Mutating a minibinder against a hemerythrin-like protein

The target is a hemerythrin-like domain-containing protein from Candidatus Moranbacteria.

Target sequence: MNREIIIELKDEHRRIITLLNEVDMNGSQEKVKELILALQGIVVQHLHKEDTLIYPELLHSKNESIIMLGNGFLHSMTEYSVIFVDVTRRILESTNQFDSLLKEDYKKIKDKIKDRIFIEEKALFPVYEGLGEKQL

Starting binder, the first reference: IRELIKEFIRIFEENPGKINTDFFFDFIKRLIEEAEESPDPDEESEQKIPKIILALFLVFFSDDPDDREEALEILRELL

Predicted complex (target, then binder):
């Protein structure tokens, strides 16, 4: 297992959280859209790394509970991805002030992404790293 | 930690329809947060958390009722 990929993923998590926190939906629309574009880019690359490097190893494990952990994280990722795409598209397409519903929707997806990052680092990544240690 | 696991088991057995994906991952987050709030964690407690998490995923996501029941027994024994 490549433990360097976990270091890269954690670094990307820090960058994602920084961008999420810098977005001020009550501030400059130009600045918000700039940050949202940067966020979309890093999130797409981050998810691709997980899909190609992390999840295949979990799903091909001989341990059924590890397989179920991998399936569960993938299932919930689909739900969060739909919401993220919808909210970010609405922000980028806005021509007027952001309405209160959009501001509320952004806060919700920000909190969900932060919670997801927390659980990935505390549950998903340690399980992945444990696969390499057991084989050694 | 014990009280959270007992709460999950009770809800899963009495009202499984209440547990959706959002509820489940919120429960995982709360479990980890409570484990990290311990001012004096020991090695035994730290080793139990990964096993508890894996068992919870098996309970909620497996299609096999025998696997789910086995995972529930593991949770009860780890309390």
């Amino acid at each position: 297992m490549n433990r360097e990929i976990i270091i890269e993923l954690k670094d990307e998590h820090r960058r994602i959280i920084t961008l999420l926190n810098e977005v001020d939906m009550n501030g400059s629309q130009e600045k918000v859209k700039e940050l949202i574009l940067a966020l979309q880019g890093i999130v797409v690359q981050h998810l691709h790394k997980e899909d190609t490097l992390i999840y295949p190893e979990l799903l091909h494990s001989k341990n059924e509970s590890i397989i179920m952990l991998g399936n569960g994280f993938l299932h919930s990722m689909t739900e969060y991805s739909v919401i993220f795409v919808d909210v970010t598209r609405r922000i980028l397409e806005s021509t007027n002030q952001f309405d209160s519903l959009l501001k509320e929707d952004y806060k919700k997806i920000k909190d969900k992404i932060k919670d997801r990052i927390f659980i990935e680092e505390k549950a998903l990544f340690p399980v992945y790293e444990g696969l390499g240690e057991k084989q050694l | 930690i014990r009280e959270l696991i007992k709460e999950f088991i009770r809800i899963f057995e009495e009202n499984p329809g209440k547990i959706n994906t959002d509820f489940f991952f919120d429960f995982i987050k709360r479990l980890i947060e409570e484990a990290e709030e311990s001012p004096d964690p020991d090695e035994e407690s730290e080793q139990k958390i990964p096993k508890i998490i894996l068992a919870l995923f098996l309970v909620f996501f497996s299609d096999d009722p025998d696997d789910r029941e086995e995972a529930l027994e593991i949770l009860r024994e780890l309390l």

All structures and binding effects here come from computation, and none has been measured.

1. What happens when the binder takes Phe25 to Trp, Ile32 to Leu and Asp64 to Lys? The modelled interface improves, and this mutant becomes the reference. Trp25 lays a larger ring on the same target residues, Gly72, Phe73, Ser76 and Ile119. Leu32 keeps target Phe118 and Lys122 and adds Ile119, while Lys64 newly grazes target Glu64. Binder Ile28 also reaches Ile119, though binder Thr21 and Glu36 lose packing. Fuller hydrophobic coverage may explain the gain, but no single mutation can be credited.

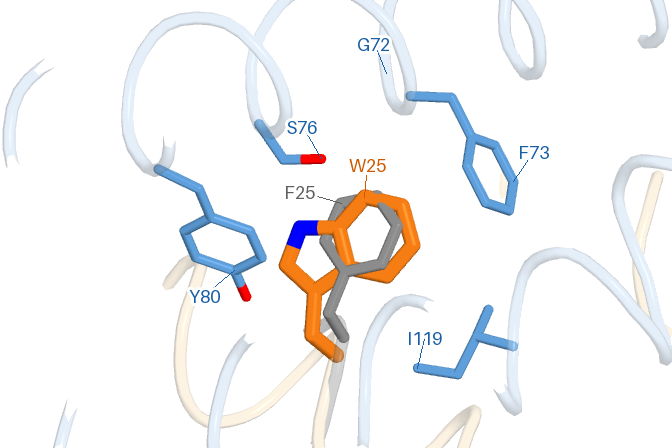
Phe25 to Trp, old side chain gray and new orange, with target Gly72, Phe73, Ser76, Tyr80 and Ile119 in blue. Dashes in these pictures mark polar contacts in a single prediction; the text follows the consensus of the predictions, so the two can differ.

2. How does Phe61 to His fare? The modelled interface deteriorates, so Phe61 stays. Phenylalanine covers target Met68 and Gly72, whereas histidine reaches only Met68, and binder Ser62 loses its packing there. The surface that a glycine leaves open probably suits the larger, less polar ring.

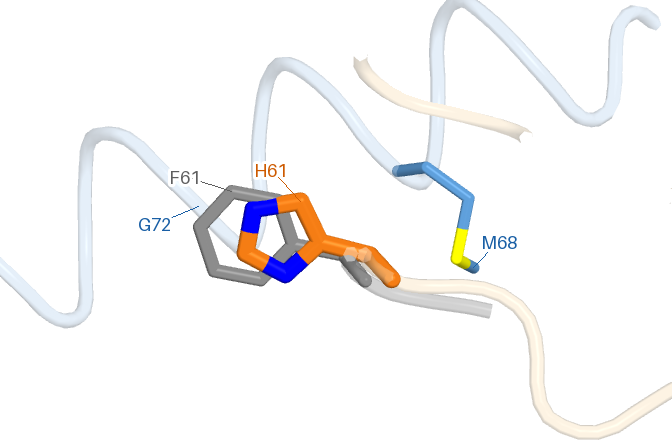
Phe61 to His, with target Met68 and Gly72.

3. What does Glu33 to Ile do? It leaves the modelled interface about the same and is not kept. Both side chains rest against target Phe118, so a hydrophobic residue seems to offer little beyond what glutamate's carbon stem supplies.

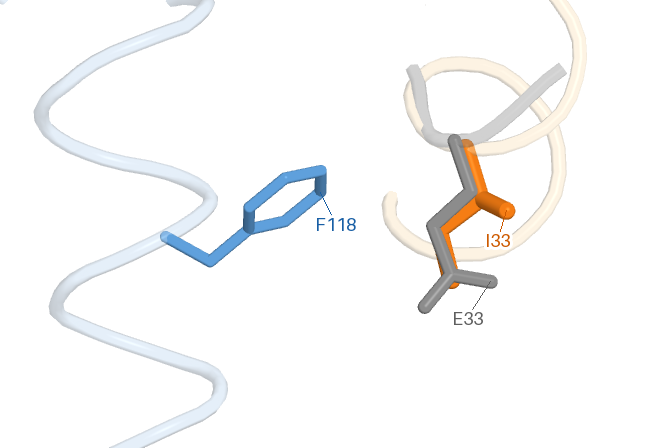
Glu33 to Ile, beside target Phe118.

4. What comes of pairing Asn20 to Thr with Pro50 to Thr? Together they improve the modelled interface, and both are carried forward. Loop position 20 has no lasting target contact before or after. In helix 3, Thr50 brushes target Pro126 and Val127, where proline had no steady partner. Replacing proline may also favor the helix, but the mutations' contributions cannot be separated.

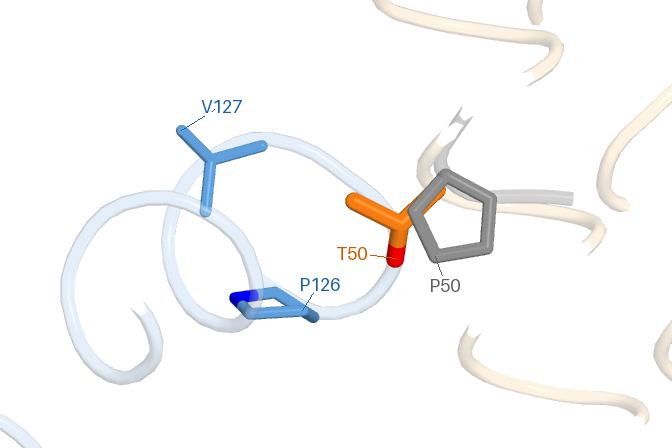
Pro50 to Thr, with target Pro126 and Val127.

5. And Lys29 to His with Leu54 to Trp? The modelled interface deteriorates sharply, and the reference stands. Lys29 had formed a salt bridge with target Asp115 and lain against Phe118 and Ile119, while Leu54 sat among target Ser65, Ile66, Leu69 and Val127. The mutant cannot be placed reliably on the target, so its contacts are unknown. Mostly neutral histidine could forfeit the bridge, and tryptophan could be too bulky.

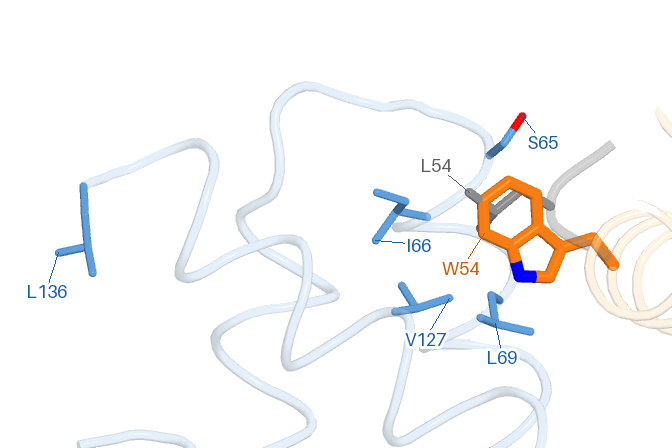
Leu54 to Trp, with target Ser65, Ile66, Leu69 and Val127.

6. What is the effect of Trp25 to Leu? A large deterioration of the modelled interface follows, so Trp25 remains. Leucine holds target Ile119 but gives up Gly72, Phe73 and Ser76. Binder Asp22 gains a salt bridge to target Lys112 while nearing the similarly charged Glu79. This shallow patch appears to need the reach of a broad aromatic ring.

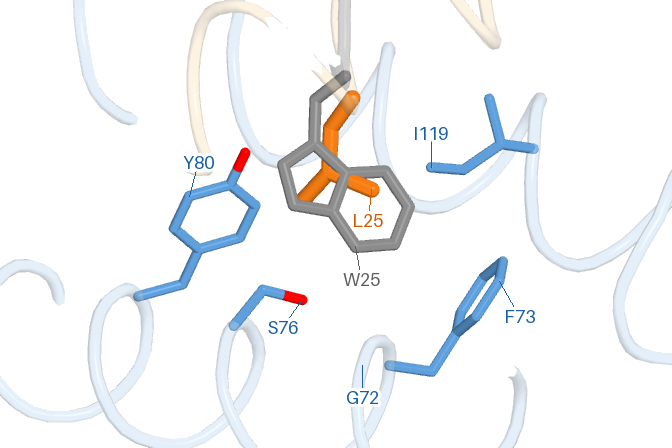
Trp25 to Leu, with target Gly72, Phe73, Ser76, Tyr80 and Ile119.

7. How does the binder respond to Ile1 to Met? Its modelled interface improves, making this mutant the reference. Neither terminal residue has a steady contact with the target. Elsewhere, binder Asp22 approaches target Glu79 and binder Lys29 leaves target Phe118. These contacts do not explain the gain.

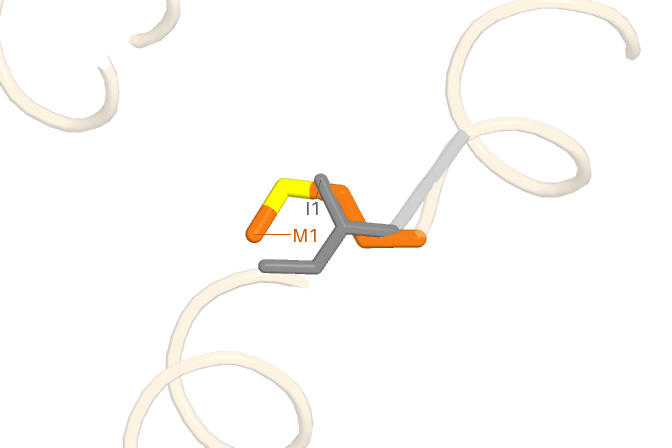
Ile1 to Met, with no target residue near enough to draw.

8. What about Arg2 to Lys with Ala71 to Ser? With this pair the modelled interface deteriorates, and both are dropped. Neither position engages the target before or after. Binder Lys29 regains target Phe118 and binder Asp22 moves away from target Glu79, which hardly accounts for a loss. Serine's weaker helix preference might unsettle helix 4.

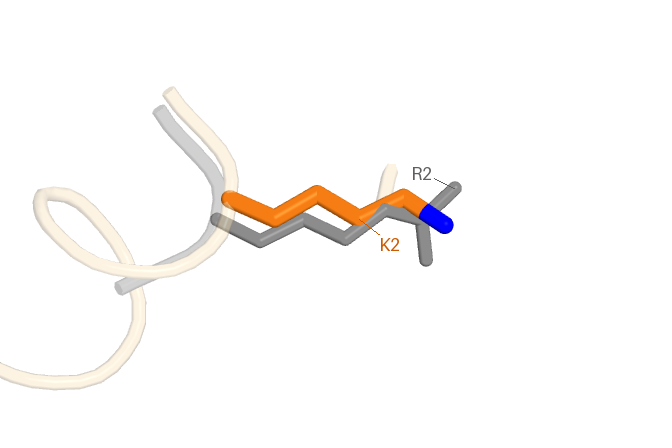
Arg2 to Lys, with no target residue in drawing range.

9. What follows from Thr21 to Asp? The modelled interface holds level, and the reference is unchanged. Thr21 has no steady target partner, while aspartate puts a negative charge near target Glu79. Binder Lys29 also returns to target Phe118. Any repulsion seems to cost little, perhaps because water screens it.

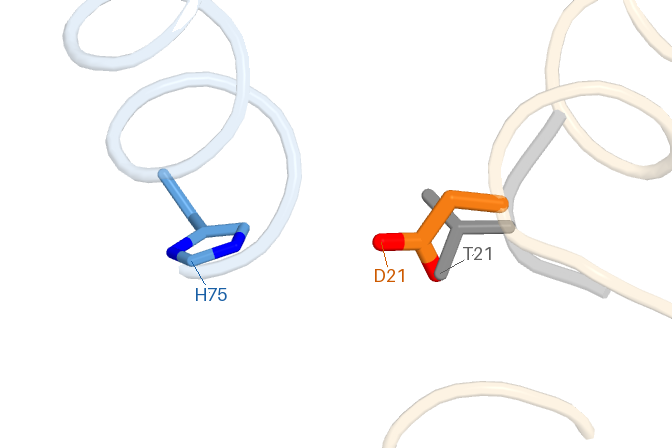
Thr21 to Asp, with target His75.

10. How do Phe12 to Tyr, Ser45 to Ala and Asp67 to Leu fare together? They make no clear difference to the modelled interface, and none is kept. Positions 12 and 45 stay out of contact. In helix 4, Leu67 replaces a like-charge encounter with packing against target Glu64, and binder Lys29 again meets target Phe118. The exchange looks favorable but brings no net gain.

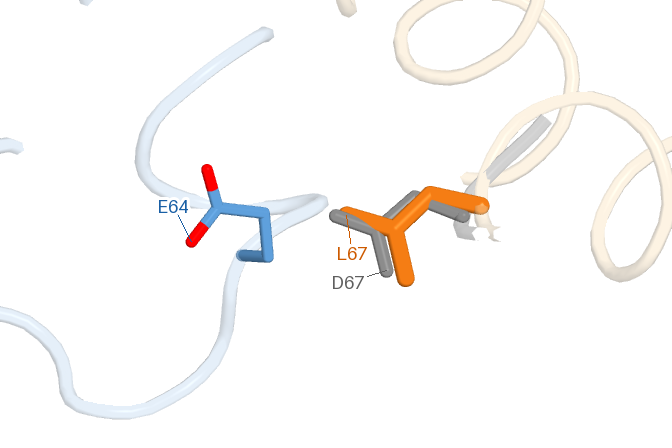
Asp67 to Leu, beside target Glu64.

11. What happens with Lys18 to Gly and Leu58 to Val? The modelled interface stays much as it is, so neither is adopted. Loop position 18 remains off the target. The shorter Val58 keeps target Ser65 but loses Glu64, while binder Leu54 loses target Val127 and binder Lys29 gains target Phe118. Some trimming at position 58 appears tolerable.

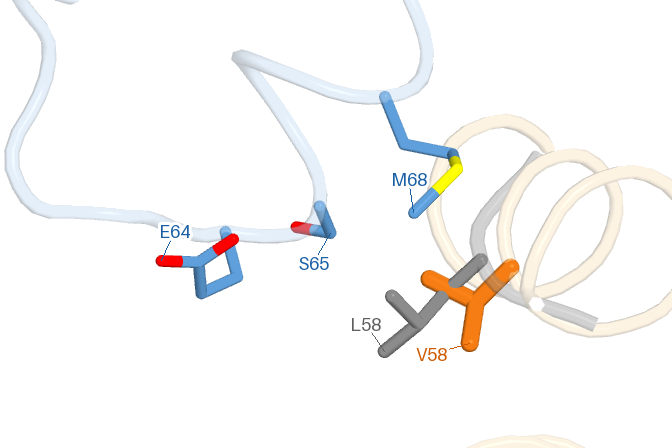
Leu58 to Val, with target Glu64, Ser65 and Met68.

12. What does Asp67 to Leu do alone? The modelled interface is essentially unchanged, and Asp67 stays. Leucine again lies against target Glu64 in place of a nearby negative charge, suggesting that this repulsion is no serious burden.

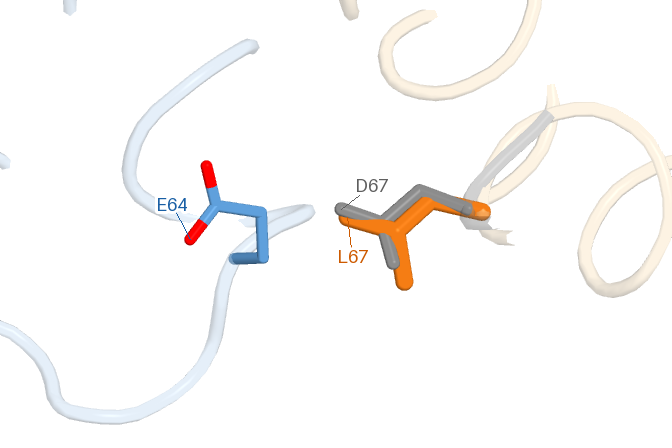
Asp67 to Leu, with target Glu64.

13. What results from Glu36 to Gly, Leu54 to Gln and Lys64 to Arg? The modelled interface deteriorates greatly, and all are discarded. Gly36 loses the salt bridge and packing with target Lys122. Gln54 hydrogen-bonds to target Ser65 and keeps Ile66, but leaves Leu69 and Val127. Arg64 loses a faint touch on target Glu64. The missing bridge, a flexible glycine in helix 2 and a polar amide in a hydrophobic site could each contribute.

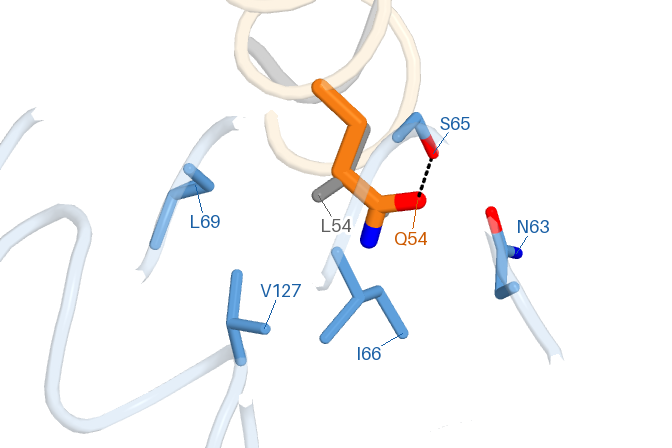
Leu54 to Gln, with target Ser65, Ile66, Leu69 and Val127.

14. And Glu36 to Gln, Leu54 to Ile and Ser62 to Lys? Here too the modelled interface deteriorates severely, leaving the reference in place. Neutral Gln36 trades target Lys122 for Phe118. Ile54, branched nearer the backbone, retains target Ser65 and Val127 but loses Ile66 and Leu69. Lys62 bridges to target Glu64 and leans on Met68, which serine only grazed, yet binder Phe57 and Leu58 lose target Met68 and Glu64 respectively. Disturbed helix 3 packing, the lost bridge or both may outweigh the additions.

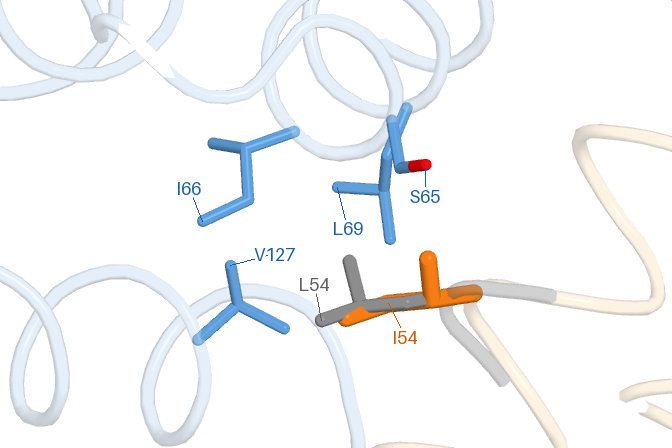
Leu54 to Ile, with target Ser65, Ile66, Leu69 and Val127.

15. How does Glu36 to Asp compare? The modelled interface holds steady, and Glu36 is retained. Aspartate preserves the salt bridge to target Lys122 while its packing shifts from that lysine to Phe118. Charge may matter more than length here, although the uncharged replacements came only alongside other mutations.

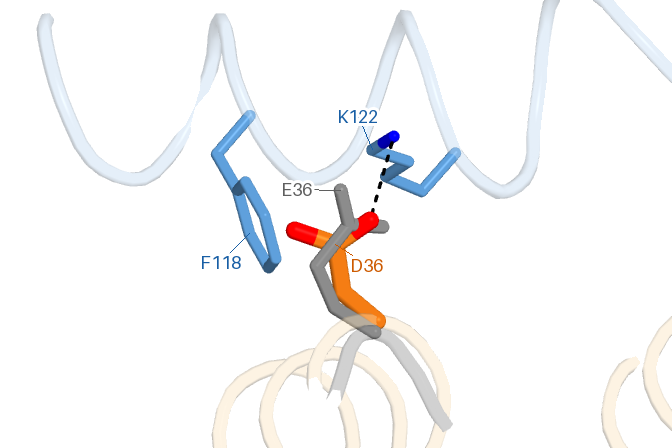
Glu36 to Asp, with target Phe118 and Lys122.

16. What comes of Glu33 to Trp? Little changes in the modelled interface, and the mutation is set aside. Tryptophan meets target Phe118 as glutamate does, and binder Lys29 regains that ring too. As with isoleucine, extra hydrophobic surface seems to earn nothing here.

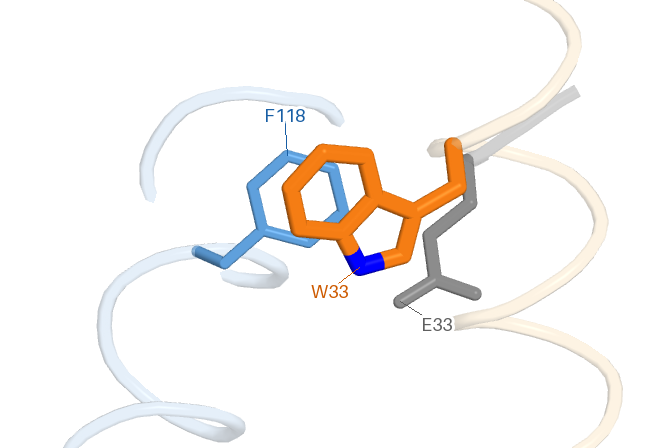
Glu33 to Trp, beside target Phe118.

The best design overall is mutant 7, whose modelled interface is confidently predicted and greatly improved over the start. It carries Ile1 to Met, Asn20 to Thr, Phe25 to Trp, Ile32 to Leu, Pro50 to Thr and Asp64 to Lys.

Final sequence: MRELIKEFIRIFEENPGKITTDFFWDFIKRLLEEAEESPDPDEESEQKITKIILALFLVFFSDKPDDREEALEILRELL

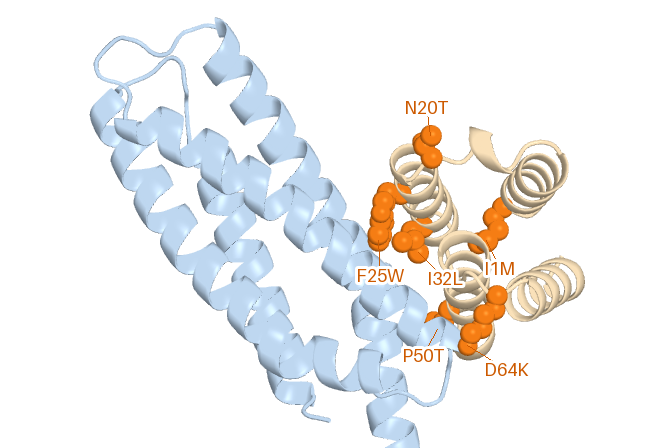
The final complex, target pale blue and binder pale orange, with side chains that differ from the start as orange spheres.

What, then, does this target want from a binder? The predictions favor close hydrophobic packing from two helices, supported by salt bridges. On binder helix 2, that means a broad aromatic at 25 over target Gly72, Phe73, Ser76 and Ile119, and an aliphatic residue at 32 against target Phe118 and Ile119. On helix 3, it means leucine at 54 against target Ile66 and Leu69, and phenylalanine at 61 over target Met68 and Gly72, alongside the unvaried Phe57. The best model also pairs a positive residue at 29 with target Asp115 and a negative one at 36 with target Lys122.

The predictions disfavor a smaller aliphatic side chain at 25 and a polar ring at 61. They also disfavor replacing Leu54, though every such mutant altered a salt-bridging residue too, so the blame is unresolved. Added hydrophobicity at binder positions 33 and 67 brings no predicted benefit.